Substitutions in a nanobody against a bacterial DUF4258 domain-containing protein

Target, a DUF4258 domain-containing protein: MPKAAVNASIPPAAGANAARYVTIIYTKHALEMLAQRKLKKELADECAKNPDKILPAREDKKIYLKNFGKNYLKLIISEEEKQLVVVTLYWLAKKRSEK

Starting nanobody, numbered sequentially like the target: QVQLVESGGGLVQAGGTLKLSCAASGSISSMNIVAWYRQAPGKQRELVASIAYNGRTIYADSVKGRFTISKDNAENTLYLRMNSLKPEDTAVYYCKAYDVSPYYSPRYWGQGTQVTVSS

Folding the sequences together gives this model.
Amino acid sequence: MPKAAVNASIPPAAGANAARYVTIIYTKHALEMLAQRKLKKELADECAKNPDKILPAREDKKIYLKNFGKNYLKLIISEEEKQLVVVTLYWLAKKRSEK
Amino acid sequence: QVQLVESGGGLVQAGGTLKLSCAASGSISSMNIVAWYRQAPGKQRELVASIAYNGRTIYADSVKGRFTISKDNAENTLYLRMNSLKPEDTAVYYCKAYDVSPYYSPRYWGQGTQVTVSS
């Protein structure tokens, strides 16, 4: 089970883009989804800061995925200068090919 | 459609104070984030300060303690109070509003207002 969460502001991470500090912002919808979907904000922060995979999404957004053991966490992120805006988020079960 | 119009820029001596305003033609109370950005000649545009719908503010390290962002939802206006101005603060300042959702995320920009800080 995922345990660690990180505060919304962090020092520059290895492999980060040109921004030295990344701040994480949650939209109203994303905050509602945290509560409704029983997601700890700390885990969402960890996924935003250190995703396992980043994929393109529509409207110039990105999908951030992180494996927390039993489940993946999926964030929809709008990347803005020096900030990541979390638009929505979901727990995802691992794929059926999971060993 | 939201139009944003900045005002309050100008020439000021180092150590001086300015207050920028950004008037919106539509409601900004529903925007997820409203923000000030700036761009100095030959540099990339950078975030100065933002305020989220729930009141959370973020400041660039270079302006913390000197600048204050605020908004007045009844007046549809975003403000930036700039104290202790330095020549390095010279830039065009832009207002930005985000209406971000899973499906549609328009970003509205103003035309900019020039701030020049002389030594």

All structures and binding effects here are computed, not measured.

Mutant 1. N54I in CDR2 accompanies S101Q and Y103Q in CDR3. The starting design, the current lead, has no reliable pose, so the old residues have no assignable contacts. Computed binding goes down. The mutant also lacks a dependable placement, leaving the drop unexplained.

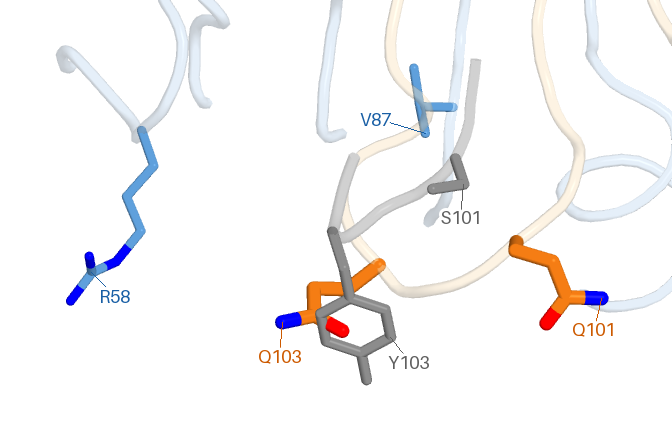
Y103Q and S101Q near target Arg58 and Val87, with old side chains gray, new ones orange and target residues blue. Throughout, dashed lines are the polar contacts of just the one model drawn; the text goes by what most predictions agree on, which may be fewer bonds.

Mutant 2. I58H and Y98L change CDR2 and CDR3 of the same unplaced starting design. The mutant comes out ahead in the prediction and becomes the current lead. A defined pose emerges, with His58 against target Thr23 and Leu98 against target Glu80. The smaller leucine may let CDR3 settle, though either substitution could be responsible.

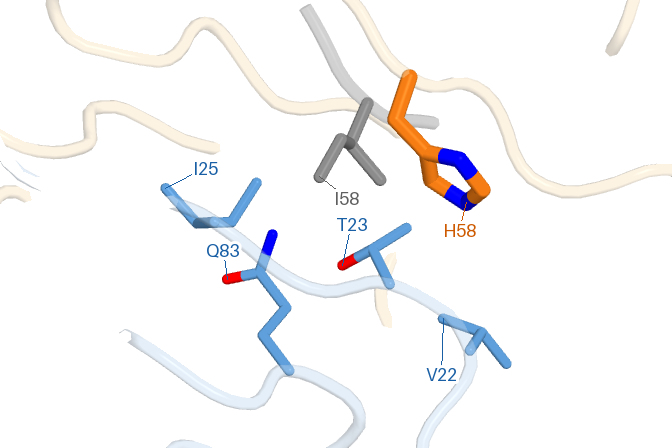
I58H with target Val22, Thr23, Ile25 and Gln83.

Mutant 3. Y53W and R56V alter CDR2, where Tyr53 rests on target Lys28 and Arg56 lies near the like-charged target Lys41. Computed binding is about level, so the current lead stays. Trp53 hydrogen-bonds to the target's Tyr26 backbone and covers Thr27, Lys28 and Leu31, while Val56 finds no lasting partner. Losses at binder Asn32, Ile33 and Tyr37 may offset the added surface and the relief of repulsion.

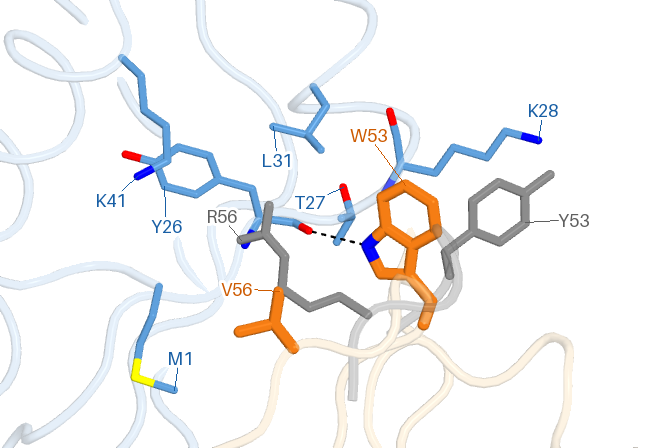
Y53W and R56V with target Tyr26, Thr27, Lys28, Leu31 and Lys41.

Mutant 4. The substitutions are N32Y, N54W, V100D and Y104Q. Asn32 touches target Thr27 and bonds to the Lys28 backbone; Asn54, Val100 and Tyr104 meet target Leu31, Val87 and, faintly, Lys61. Computed binding goes down sharply. No reliable pose remains, perhaps because large rings crowd the target helix or aspartate suits the nonpolar Val87 poorly.

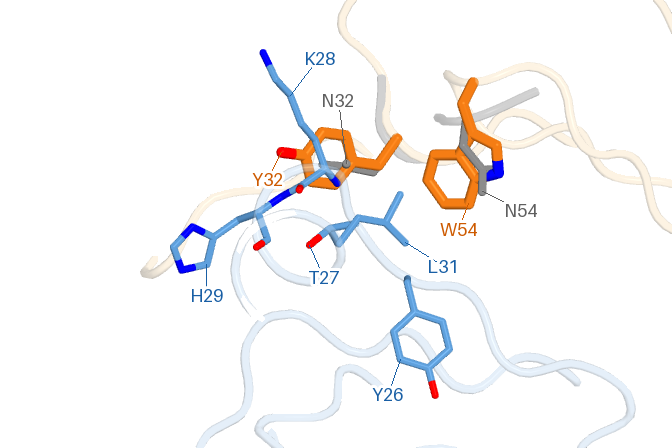
N54W and N32Y overlaid on the earlier pose, near target Thr27, Lys28 and Leu31.

Mutant 5. Y53W, R56I and H58V replace the residues by target Lys28, Lys41 and Thr23, respectively. In the prediction this mutant comes out ahead, and it becomes the current lead. The pose shifts: Trp53 repeats its mutant 3 contacts, Ile56 meets target Ile25, and Val58 touches target Thr23, Lys82 and Gln83. Binder framework Leu47 gains target Glu81 and Lys82, while binder Asn32 and Ile33 lose contacts. Since mutant 3 also has Trp53, the difference probably comes from positions 56 and 58, whose branched, nonpolar side chains suit the target's strand surface.

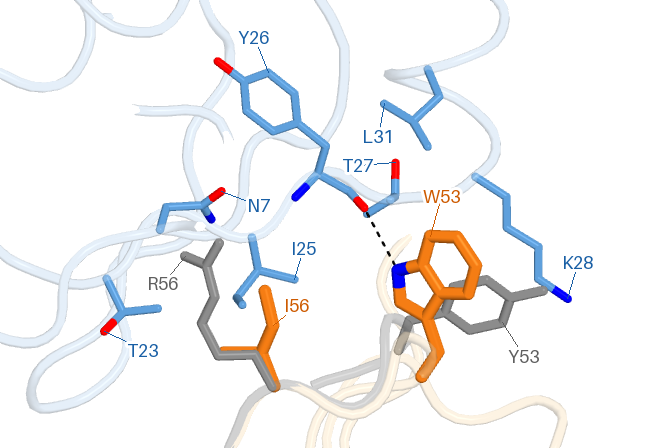
Y53W and R56I, with the old binder overlaid on the new pose, near target Ile25, Tyr26, Lys28 and Leu31.

Mutant 6. Y59R, L98I, P102A and S105G come together. Tyr59 grazes target Lys82, Leu98 and Pro102 lie against target Glu80 and Val87, and Ser105 hydrogen-bonds to target Lys61. The mutant falls far behind in the prediction. Ile98 keeps its contact, but Arg59 and Ala102 hold none, and both Gly105 and binder Ser101 lack the former bonds to Lys61. Losing a proline and gaining a glycine may loosen CDR3.

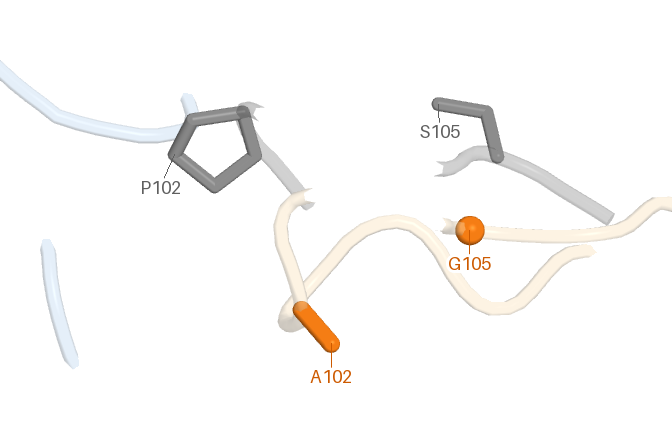
P102A and S105G, with the old binder overlaid on the new pose and no target residue close enough to draw.

Mutant 7. S50V, A52L, W53P and V58S rework CDR2. Ser50 hydrogen-bonds to target Gln83, Ala52 touches target Ile25, Trp53 spans target Tyr26 to Leu31, and Val58 sits by target Thr23. Computed binding goes down steeply, and the model no longer places the nanobody reliably. Valine cannot supply the serine's hydroxyl, leucine may be too bulky, and proline lacks the broad ring, but these effects cannot be separated.

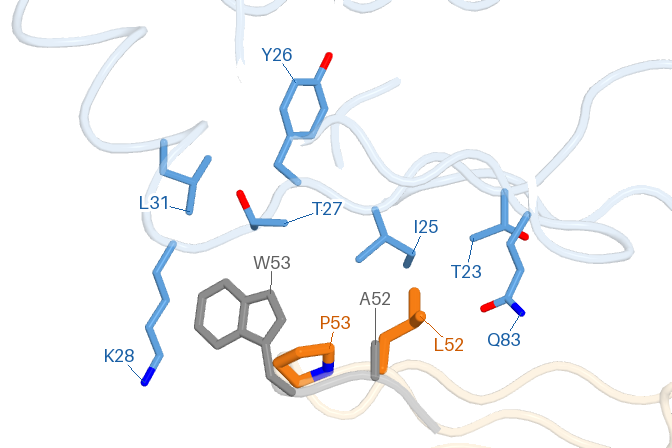
W53P and A52L overlaid on the earlier pose, near target Ile25, Tyr26, Lys28 and Leu31.

Mutant 8. I56V shortens the side chain on target Ile25, and S101G changes a residue whose backbone bonds to target Lys61. The prediction puts this pair behind the current lead. Both contacts survive, so they do not explain the drop; less buried surface or a more flexible CDR3 might.

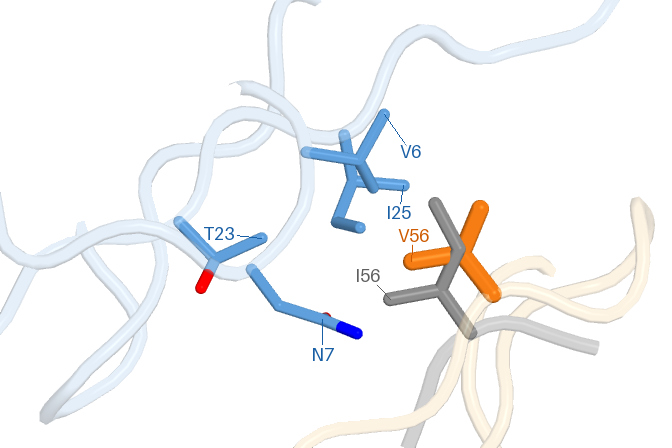
I56V with target Val6, Asn7, Thr23 and Ile25.

Mutant 9. Y103D, Y104V, S105T and P106R rewrite a stretch of CDR3. The tyrosines only brush target Arg58 and Lys61, Ser105 bonds to Lys61, and Pro106 has no regular partner. Computed binding goes up by a large margin, making this the current lead. The Val104 backbone bonds to target Lys61, and Thr105 keeps the Lys61 bond while adding packing and backbone hydrogen bonds with target Glu59. Asp103 and Arg106 touch only lightly, and binder Val100 gains Lys61. Valine and threonine favor extended backbones, which may align the loop with this target segment, although no substitution is isolated.

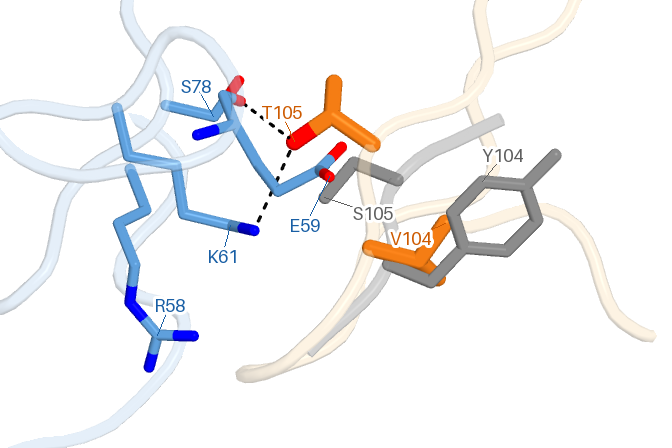
S105T and Y104V with target Arg58, Glu59, Lys61 and Ser78.

Mutant 10. I33Y, W53L and L98N affect all three CDRs. Ile33 skims target Ile25, Gln83 and Val85, Trp53 covers the start of the target's helix at Lys28, and Leu98 leans on target Glu80. A large drop in computed binding follows. The pose becomes uncertain, possibly through crowding at position 33 or reduced packing at 53 and 98.

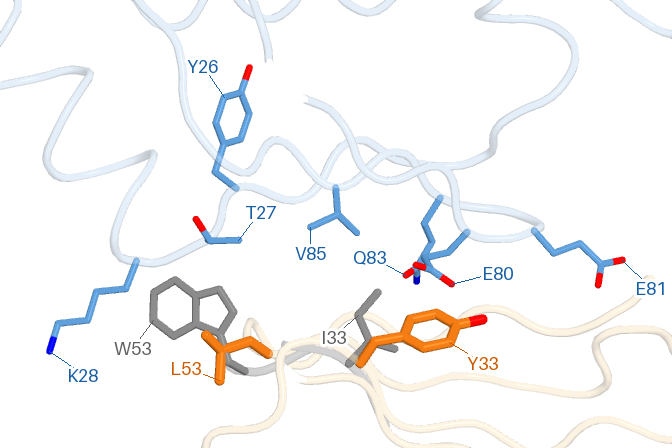
W53L and I33Y with target Tyr26, Lys28, Gln83 and Val85.

Mutant 11. I56A trims the residue on target Ile25, and K96R exchanges the lysine salt-bridged to target Glu80. This mutant comes out far behind in the prediction. Arg96 preserves the bridge, but Ala56 loses its contact and binder Leu47 leaves target Glu81 and Lys82. Alanine is probably too short, though the bulkier arginine may also disturb the fit.

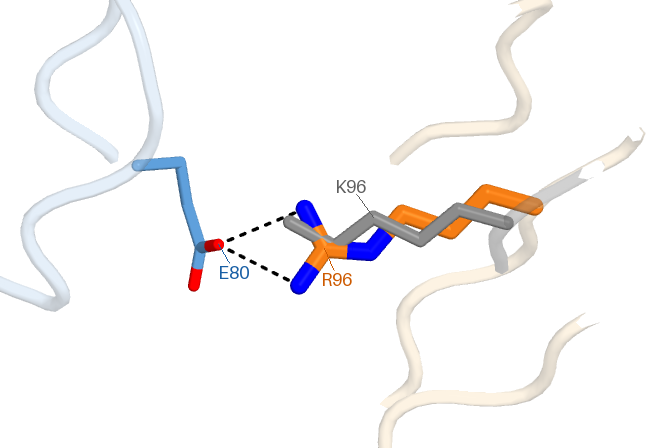
K96R with target Glu80.

Mutant 12. S101I, P102Q and R107Y alter CDR3. The Ser101 backbone bonds to target Lys61, Pro102 touches target His29 and Val87, and Arg107 forms salt bridges with target Asp60 and Glu80 and a hydrogen bond with Ser78. Computed binding goes down heavily. Ile101 and Gln102 disengage, and binder Val104 and Thr105 lose backbone bonds. Tyr107 hydrogen-bonds to Ser78 and Glu80 but has no positive charge, which this acidic patch probably favors.

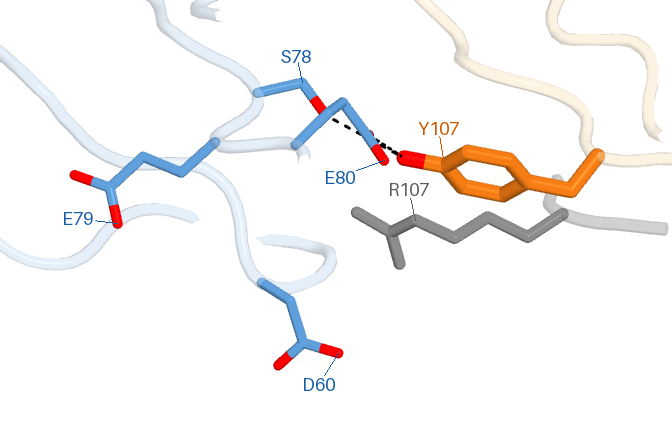
R107Y with target Asp60, Ser78, Glu79 and Glu80.

Mutant 13. W53Y changes the ring over target Thr27, Lys28 and Leu31, and P102T the residue on target His29 and Val87. The prediction is essentially unchanged, and the current lead is retained. Tyr53 keeps the bond to the target's Tyr26 backbone and packs from Tyr26 through Lys28, while Thr102 meets target Val87 and Thr88. Each seems to offer comparable packing.

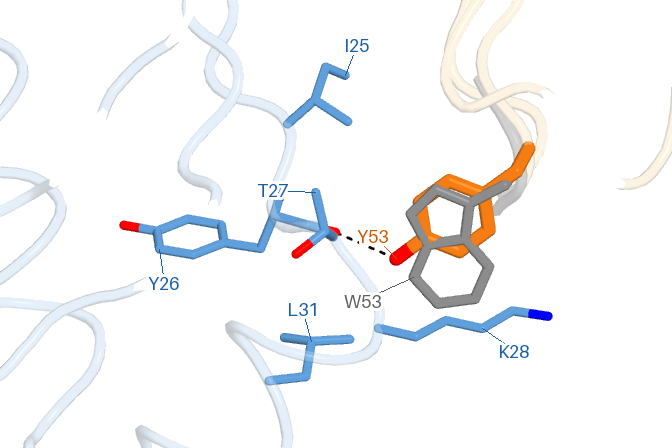
W53Y with target Tyr26, Thr27, Lys28 and Leu31.

Mutant 14. I33N replaces a light contact with target Ile25, Gln83 and Val85, and W53M removes the ring bonded to the target's Tyr26 backbone. The mutant ends up far behind in the prediction. Asn33 gains a hydrogen bond to Gln83, but Met53 scarcely reaches target Lys28, and binder Ile56 slips off Ile25. With mutants 7 and 10, this suggests that position 53 needs an aromatic hydrogen-bond donor, although each carries other substitutions.

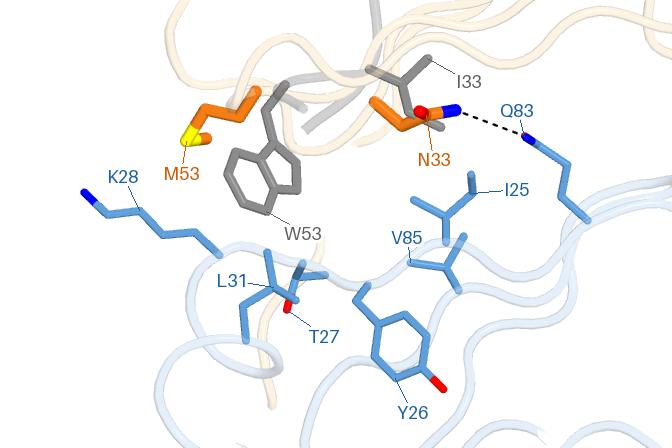
W53M and I33N with target Tyr26, Lys28, Gln83 and Val85.

Mutant 15. The set is S101D, V104L, T105R and R106L. Ser101 and Val104 bond through their backbones to target Lys61, Thr105 engages target Glu59 and Lys61, and Arg106 brushes Glu59. Computed binding goes down. Asp101 and Leu104 keep the backbone bonds, while Leu106 holds no contact. Arg105 reaches target Asp60, Ser78 and Glu80 as binder Arg107 loses the first two, suggesting that the arginines compete for one site.

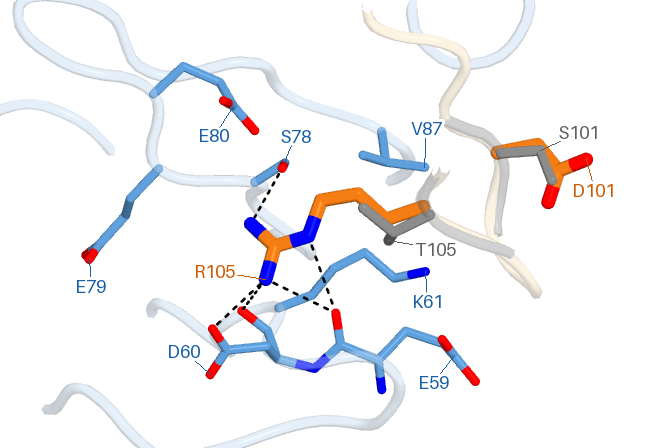
T105R and S101D with target Glu59, Asp60, Lys61, Ser78 and Glu80.

Mutant 16. W53Y, I56L, K96R and R107Q change the residues on target Lys28, Ile25, Glu80 and the Asp60/Glu80 pair, respectively. The prediction places the mutant far behind. Tyr53 and Arg96 keep their polar bonds, but Leu56 makes only glancing contact, Gln107 detaches, and binder Val104 and Thr105 lose backbone bonds. Mutant 12 shows the same backbone losses, so Arg107 may anchor the loop.

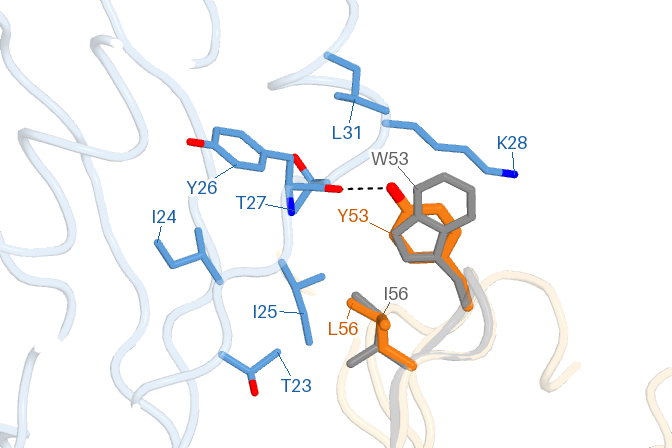
W53Y and I56L, with the old binder overlaid on the new pose, near target Ile25, Tyr26 and Lys28.

Mutant 17. N32S, V58I, D99F and S101N are combined. Asn32 grazes target Thr27, Val58 touches target Thr23, Lys82 and Gln83, Asp99 has no stable partner, and the Ser101 backbone bonds to target Lys61. Computed binding goes up, and this becomes the current lead. Ile58 keeps Thr23 and Gln83, the other three behave as before, and binder Leu47 and Val100 lose some contact. The contacts do not account for the gain; Ile58 may fill space better, or Phe99 may stabilize CDR3.

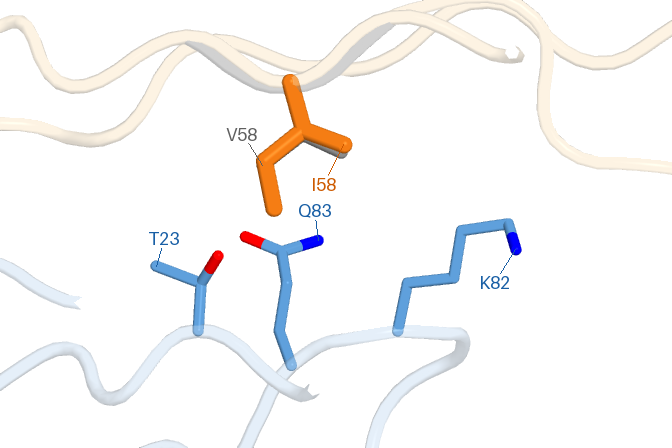
V58I, with the old binder overlaid on the new pose, near target Thr23, Lys82 and Gln83.

Mutant 18. S50T, N54Y, I56L and I58P all fall in CDR2. Ser50 bonds to target Gln83, Asn54 has no consistent contact, Ile56 rests on target Ile25, and Ile58 on target Thr23 and Gln83. The mutant comes out behind in the prediction. Thr50 keeps its bond and Tyr54 gains target Tyr26 and Leu31, but Leu56 hardly meets Ile25 and Pro58 loses Gln83. Poorer packing on the strands may outweigh the additions.

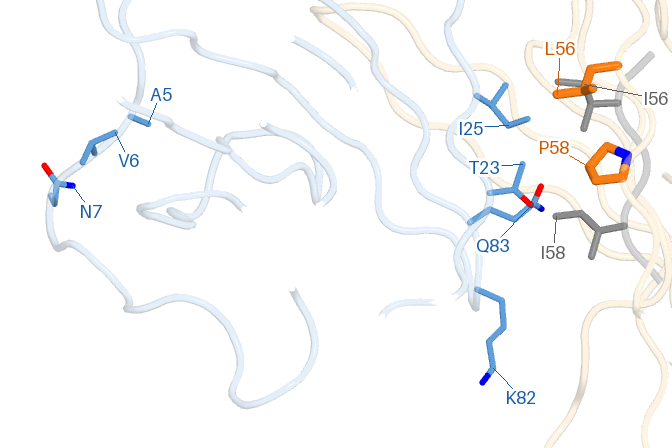
I58P and I56L with target Thr23, Ile25, Lys82 and Gln83.

Mutant 17, which builds on mutants 2, 5 and 9, is the best design overall, with a confidently modelled interface and computed binding far above the start: QVQLVESGGGLVQAGGTLKLSCAASGSISSMSIVAWYRQAPGKQRELVASIAWNGITIYADSVKGRFTISKDNAENTLYLRMNSLKPEDTAVYYCKALFVNPDVTRRYWGQGTQVTVSS

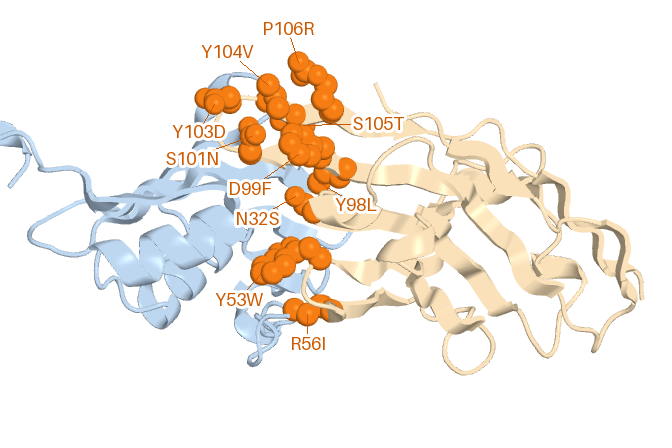
The final complex, with the target pale blue, the binder pale orange and side chains that differ from the start as orange spheres.

The predictions favor a binder that combines close packing through CDR2 with polar contacts through CDR3, though grouped substitutions make each preference an inference. Binder position 53 suits tryptophan or tyrosine, bonded to the target's Tyr26 backbone and covering Thr27 and Lys28. Isoleucine is favored at 56, against target Ile25, and a branched nonpolar residue at 58, against target Thr23 and Gln83. Small Ala52 and Ser50, with its hydroxyl on Gln83, complete that face, supported by binder Ile33 and Leu47.

In CDR3, the predictions favor positive charge at 96 and 107: Lys96 pairs with target Glu80, beside binder Leu98, and Arg107 with target Asp60 and Glu80. Binder Val100 and Pro102 cover target Val87, with threonine apparently tolerated at 102. Binder residues 101 and 103 to 105 offer backbone bonds to target Arg58, Glu59 and Lys61, with Val104 and Thr105 the favored pair, and Arg106 forms a salt bridge to Glu59 in the final model.

Changes to avoid, all seen in mutants with lower computed binding, are a nonaromatic residue at binder position 53, alanine or leucine at 56, a neutral residue at 107, glycine in the contacting stretch of CDR3, and a competing arginine at 105.